Interviewer: The target is ribosome-binding factor A: MPEQRARKYHQDRVAETLREEIGAMLEGELSDPRISFAHVSQVILNPGGKSAQVWVAVDGGNEAEEQTVQGLMAARGYIRHELLERTGKRRVPELTFHVDRSDRMKARIDELLGRSQKKRRNA

The starting design is a 67-residue minibinder: ARERRAEREAEELLDMMLRALEEGNFEEIDRLYSKFLRAAASAGPDTRGIFYYYYYQFKYILKKLLR

Folding the sequences together gives this model.
Amino acid sequence: MPEQRARKYHQDRVAETLREEIGAMLEGELSDPRISFAHVSQVILNPGGKSAQVWVAVDGGNEAEEQTVQGLMAARGYIRHELLERTGKRRVPELTFHVDRSDRMKARIDELLGRSQKKRRNA
Amino acid sequence: ARERRAEREAEELLDMMLRALEEGNFEEIDRLYSKFLRAAASAGPDTRGIFYYYYYQFKYILKKLLR
Repeated sequence: MPEQRARKYHQDRVAETLREEIGAMLEGELSDPRISFAHVSQVILNPGGKSAQVWVAVDGGNEAEEQTVQGLMAARGYIRHELLERTGKRRVPELTFHVDRSDRMKARIDELLGRSQKKRRNA
Repeated sequence: ARERRAEREAEELLDMMLRALEEGNFEEIDRLYSKFLRAAASAGPDTRGIFYYYYYQFKYILKKLLR
């Protein structure tokens, strides 16, 4: 399916470009005090490519995470403007920001599975 | 708003699955995974990316249980 493969490659390339450019902005180009130290861990384009979900991994606890997402949502206009400038594209997907808790979640899962495996052996 | 609701729904299902794992209730884990898959299948195009993110978290749990 050459057409399907080409479309997937294009969407993957777009997502990676967004991750890189938003990541660069996050490192020192956003001055909102709500934004804690964070990095973009993943960008997923919704089908059709008109909107994108951006996950950020934030240093700090739950409050820092929520404040960072609030700051990023408030900065969406600036971020989209910069993305248009940097990529030269005529359109940039609508952005929504989320806290990436996957590292904490995997650590919790591994802990629980270790306890579960031990429980099954003792049973 | 739709995105936030989808995110909350997926997080709630994942939290329930983690509690079921802690309790050793594997039947409940299977039920919750099925419930997640149904929600993901009914998701509109503007929220499907959210379910893709959480899908990998559910798969991580199930993959580890099969080993």

Where do they meet?

Designer: Binder helix 3 and the loop before it lie across the target's strands, around I44, Q53, W55 and H98. Binder helices 1 and 3 also flank the target helix carrying M105, I109 and L112. All structures and binding effects here are computed estimates, untested by experiment.

Interviewer: Take P45→I. This binder loop proline only grazes target N46 and P47. Is the substitution favourable or unfavourable?

Designer: Unfavourable for predicted binding, so the starting design remains the working design. No reliable pose emerges. Such faint contacts explain little; perhaps a β-branched hydrophobic residue suits the loop poorly.

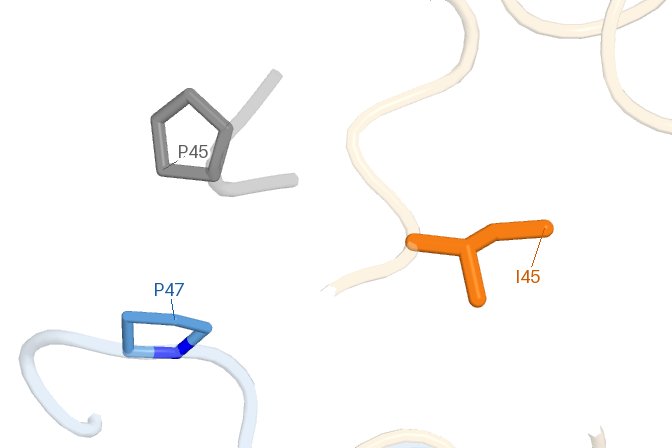
P45→I near target P47, with the old side chain gray, the new one orange and the target blue. The close-ups each come from a single predicted structure, whose polar contacts are dashed; the text counts only contacts that most of the models share.

Interviewer: Y56→Q replaces a helix 3 tyrosine with no lasting target contact. Is binding impaired?

Designer: Not at all; predicted binding is enhanced, and this becomes the working design. Q56 hydrogen-bonds to target Q42, and binder Y53 gains a bond to the backbone of target S102. The flexible amide probably reaches a partner the rigid ring cannot.

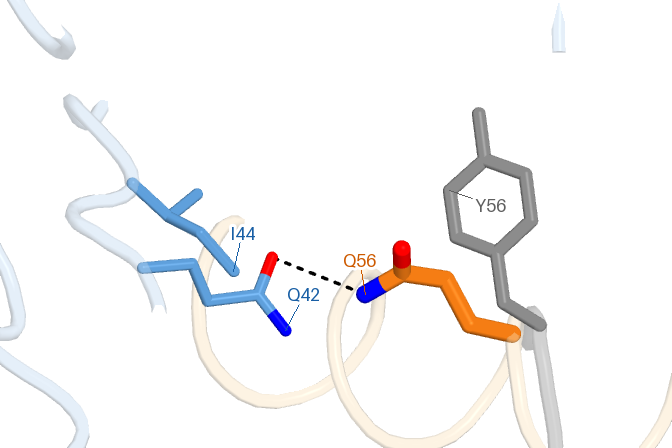
Y56→Q with target Q42 and I44.

Interviewer: In D46→S/I50→K, the loop aspartate makes backbone hydrogen bonds with target N46 and Q53, and the helix 3 isoleucine rests against target Q53 and H98. Keep or drop?

Designer: Drop it; predicted binding suffers badly, with no dependable pose. Burying a lysine's charge against the strands could be costly, but this step cannot separate the substitutions.

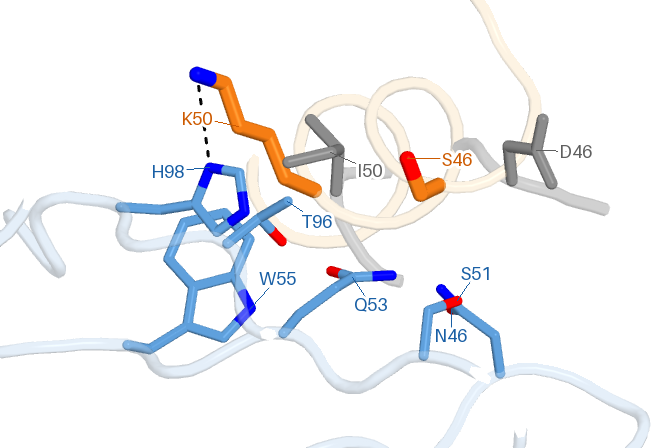
D46→S/I50→K with target N46, Q53 and H98.

Interviewer: How does L18→R fare? That helix 1 leucine sits against target M105 and I109.

Designer: The prediction is strongly unfavourable, and the placement becomes uncertain. Arginine brings charge to a hydrophobic patch, close to target R108, so it likely costs packing and adds repulsion.

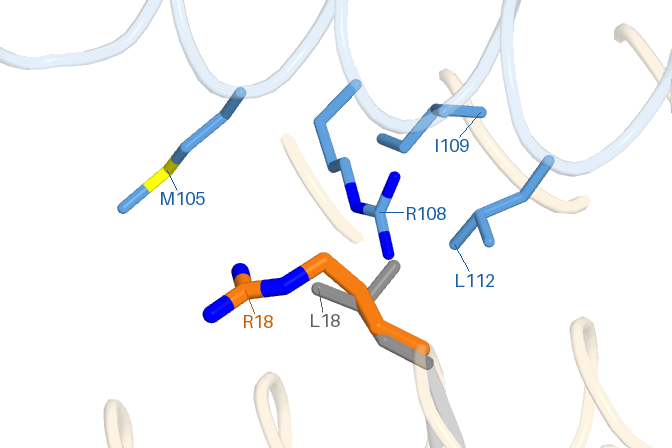
L18→R with target M105, R108, I109 and L112.

Interviewer: Also on helix 1, E22 forms salt bridges with target R108 and R115 and leans on L112. Does E22→H impair binding?

Designer: Yes, severely in the prediction, which yields no trustworthy pose. A mostly uncharged histidine presumably cannot replace a carboxylate between the arginines.

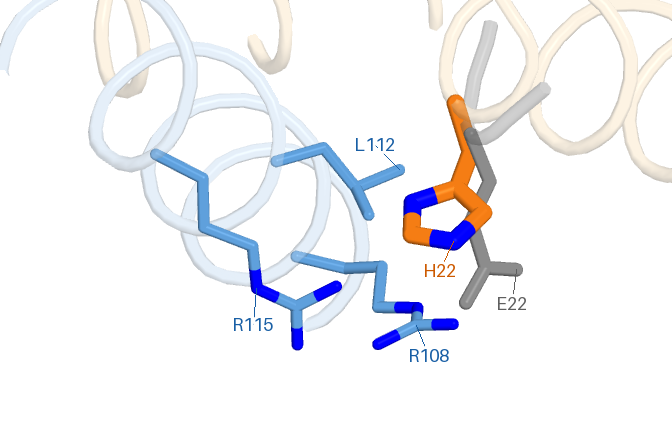
E22→H with target R108, L112 and R115.

Interviewer: Y52→K/Y53→N changes neighbours on helix 3. Y52 covers target I44. Y53 lies against target W55 and D100, hydrogen-bonding to D100 and the backbone of R101 and S102. Would you keep it?

Designer: No; expected binding falls sharply, and the binder has no clear placement. Losing both rings probably strips away much packing, though each one's share is unknown.

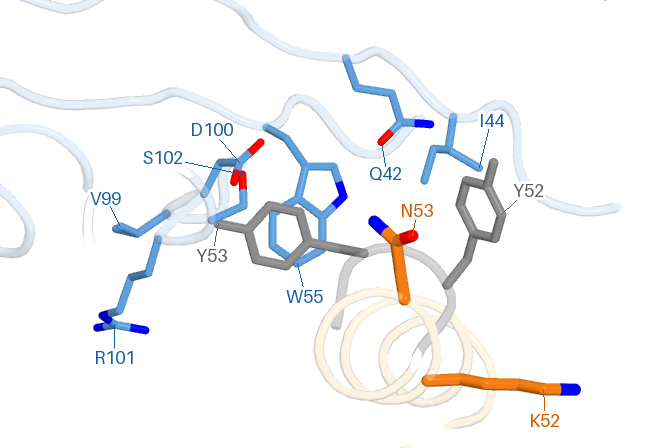
Y52→K/Y53→N with target I44, W55 and D100.

Interviewer: Next along that helix, Y54 touches target W55. Is Y54→N favourable?

Designer: It is predicted to be very unfavourable, leaving no convincing pose. Asparagine is small, polar and a poor helix former, so it may weaken both the contact and the helix.

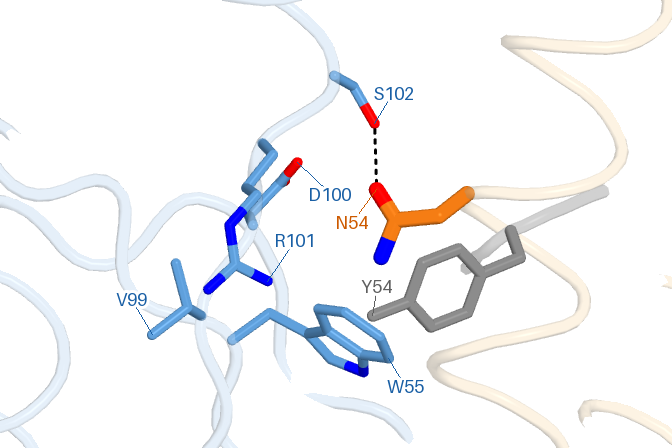
Y54→N with target W55 and D100.

Interviewer: P45→D returns to the binder proline that brushes target N46 and P47. Does binding suffer?

Designer: No, predicted binding improves, and D45 joins the working design. It settles against target P47, while binder L18 loses contact with target I109. Aspartate often suits turns, which might explain why it differs from isoleucine here.

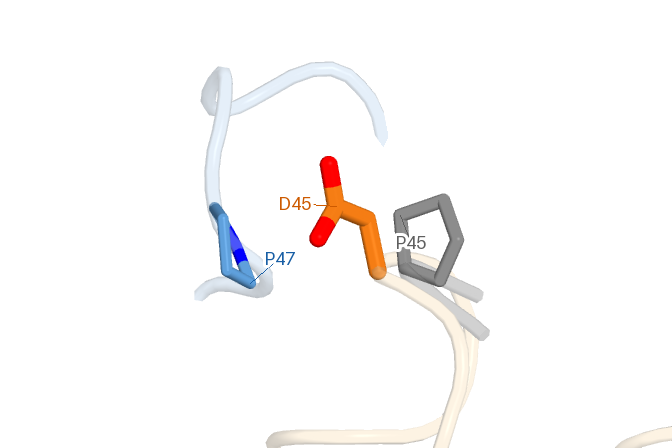
P45→D with target P47.

Interviewer: Now D46→S alone, where the binder aspartate has a backbone hydrogen bond with target N46. Keep or drop?

Designer: Either way; computed binding hardly shifts, so the working design retains D46. Serine preserves that bond and adds one with target Q53. Backbone bonding plausibly needs no particular side chain. That casts suspicion on I50→K in the earlier pair, although position 45 has since changed.

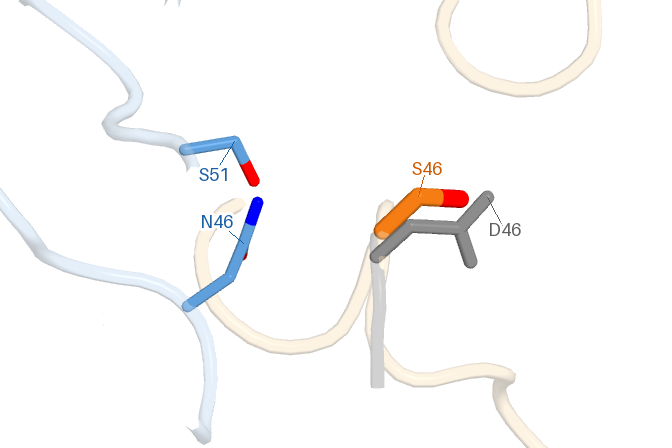
D46→S with target N46 and S51.

Interviewer: Consider Y53→Q. The binder tyrosine contacts target W55 and D100 and bonds to D100 and the R101 backbone. Favourable or unfavourable?

Designer: Heavily unfavourable by prediction, with no credible pose. This step isolates Y53. Glutamine can hydrogen-bond, but apparently cannot match the ring's reach and broad surface.

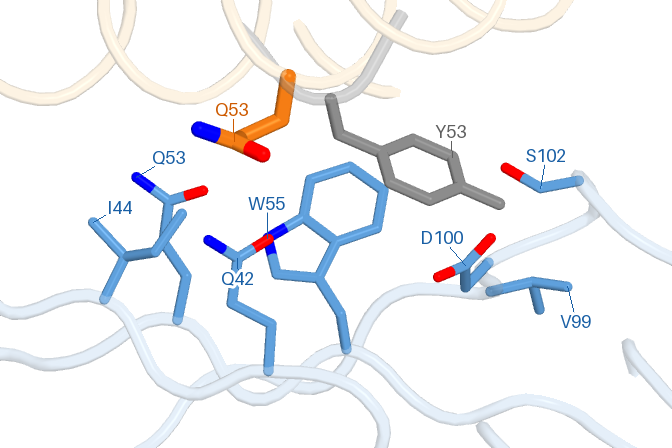
Y53→Q with target W55, D100 and S102.

Interviewer: D45→I/Y53→L replaces the binder aspartate against target P47 and that same tyrosine between target W55 and D100. Is binding impaired?

Designer: Yes, greatly in the model, and the pose is unreliable. Leucine offers no hydrogen-bonding group, but isoleucine at 45 also did poorly alone, so either could be responsible.

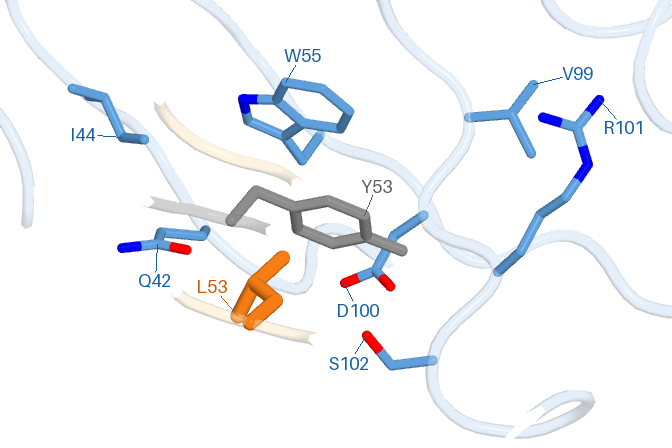
Y53→L with target W55, D100 and R101.

Interviewer: For E7→D/R48→N, the helix 1 glutamate hydrogen-bonds to target H98, and the helix 3 arginine lies on target P47. Would you keep this variant?

Designer: I would drop it; predicted binding is far weaker, without a well-defined pose. Both side chains get shorter and may fall short of their partners, but neither is tested alone.

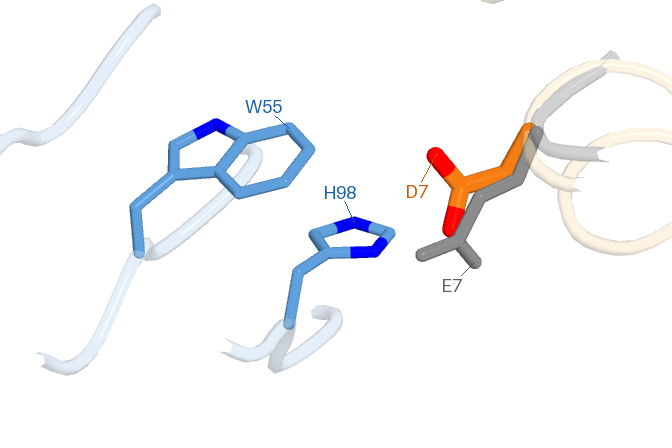
E7→D with target W55 and H98.

Interviewer: What is the effect of E22→Q/Y54→E? At this point binder E22 rests on target L112, and binder Y54 on target W55.

Designer: Markedly unfavourable for modelled binding, and no secure placement is found. One substitution removes a charge near the target's arginines; the other swaps a ring for an acid. Both positions were sensitive individually, so both may contribute.

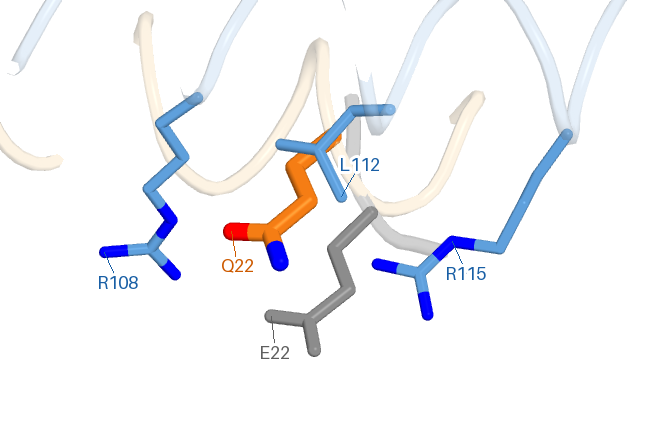
E22→Q with target R108, L112 and R115.

Interviewer: R48→V/Y53→S changes the binder arginine on target P47 and the tyrosine that contacts target W55, D100 and R101. Does it harm binding?

Designer: Yes, the predicted loss is large, and the binder shifts. V48 has no stable contact, and S53 touches target Q53 instead. Binder D46 and G49 lose their backbone bonds with target N46, and binder L21 leaves target L112. This fits Y53 acting as an anchor, though valine may share the blame.

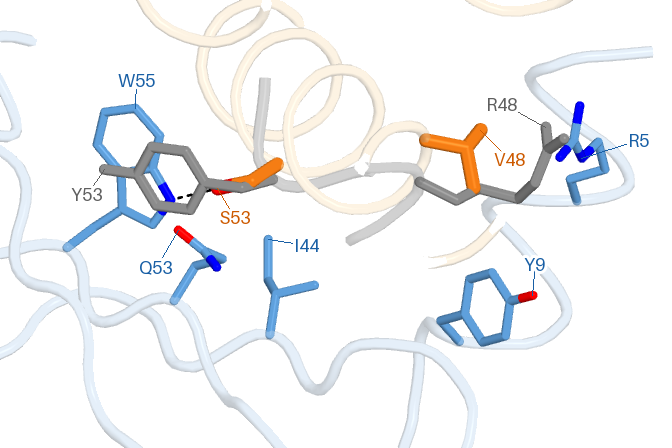
R48→V/Y53→S with target I44, Q53 and W55.

Interviewer: In L14→F/F26→Y, the helix 1 leucine touches target M105, while the helix 2 phenylalanine has no consistent target contact. Keep or drop?

Designer: Keep it; predicted binding improves, making this the working design. F14 spans target M105 and I109, and Y26 hydrogen-bonds to target S116. Binder Y54 and Q57 now touch M105, binder L18 leaves it, and D46 gains a backbone bond with target Q53. The larger ring may fill the hydrophobic patch better, but the new hydroxyl could also matter.

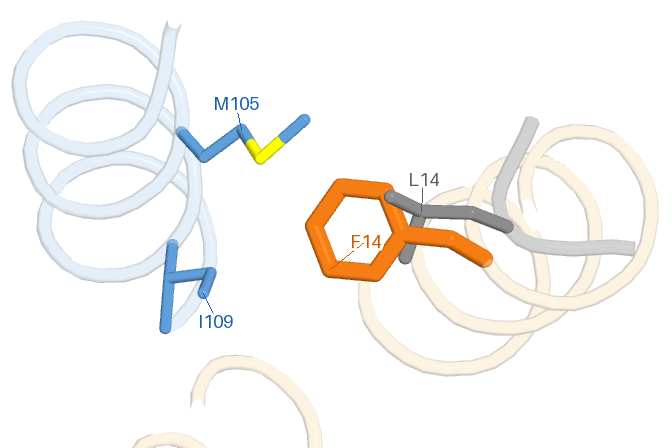
L14→F with target M105 and I109.

Interviewer: Binder L18 now sits on target L112, and binder Y52 on target I44. Is L18→S/Y52→F favourable?

Designer: No, the prediction is decidedly unfavourable. F52 still covers I44, whereas S18 scarcely reaches L112. Lost leucine packing seems the likelier cause, consistent with L18→R, though the missing tyrosine hydroxyl cannot be excluded.

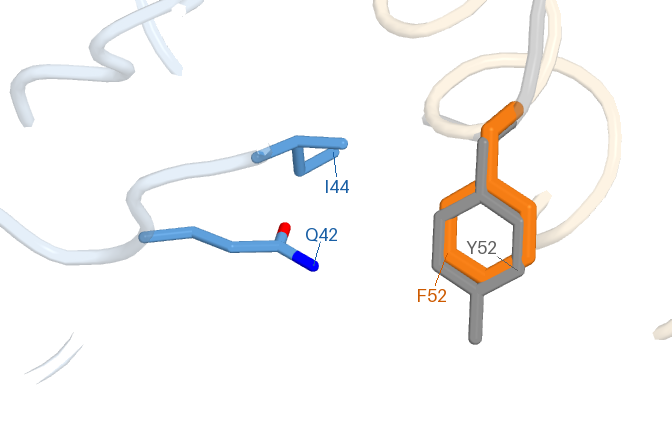
Y52→F with target Q42 and I44.

Interviewer: L32→V/S42→A alters helix 2 residues that make no sustained target contact. Is binding impaired?

Designer: On the contrary, predicted binding is enhanced, and both are carried forward. Neither new residue engages the target, and binder L21 loses contact with target L113. The contacts don't explain the gain; an effect on the binder's own fold is conceivable.

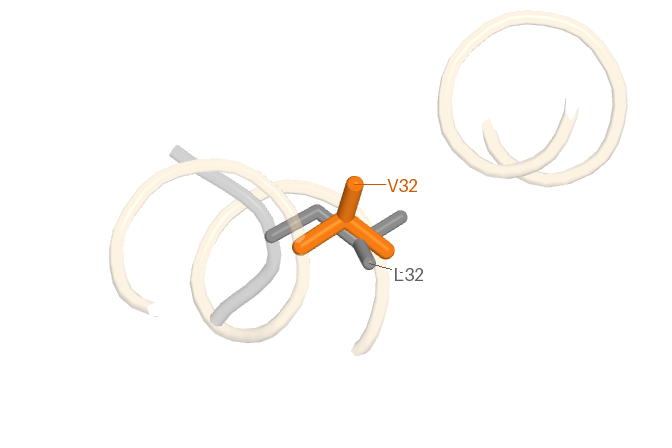
L32→V, with no target residue near enough to be drawn.

Interviewer: Which design is best overall?

Designer: The one carrying L14→F/F26→Y/L32→V/S42→A/P45→D/Y56→Q: ARERRAEREAEELFDMMLRALEEGNYEEIDRVYSKFLRAAAAAGDDTRGIFYYYYQQFKYILKKLLR

Its predicted binding is far better than the starting design's, and its interface is modelled with confidence, although the bond from Y26 to target S116 does not persist.

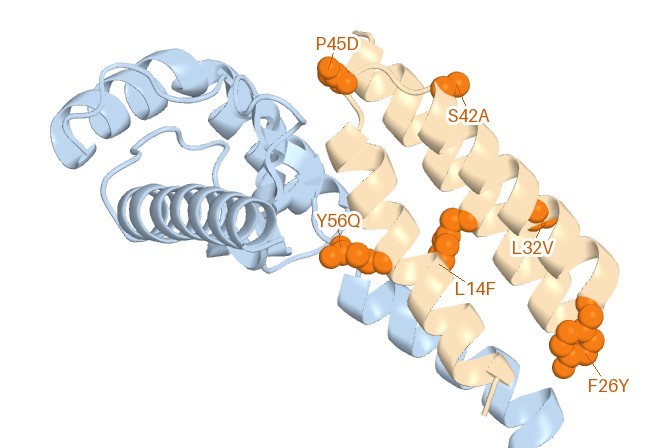
The final complex, with the target pale blue, the binder pale orange and the substituted side chains as orange spheres.

Interviewer: So what does this target want from a binder?

Designer: Against the strands and adjoining loops, the predictions favour tyrosine at binder 53, combining packing on target W55 with hydrogen bonds around D100. They favour an aromatic at 54, glutamine at 56 reaching target Q42, and aspartate at 45 beside target P47. Binder 46 accepts aspartate or serine. Nonpolar packing from binder 50 and 52 looks worth retaining, as do E7 and R48, though that evidence comes from paired substitutions.

Along the target helix, they favour hydrophobic residues at binder 14 and 18 covering M105, I109 and L112, with glutamate at 22 near R115. Binder Y60, I61 and K64 also contact that helix but are never varied. Avoid replacing Y53 or Y54 with smaller polar residues, putting charged or small polar residues at 18, removing the acid at 22, or placing isoleucine at 45.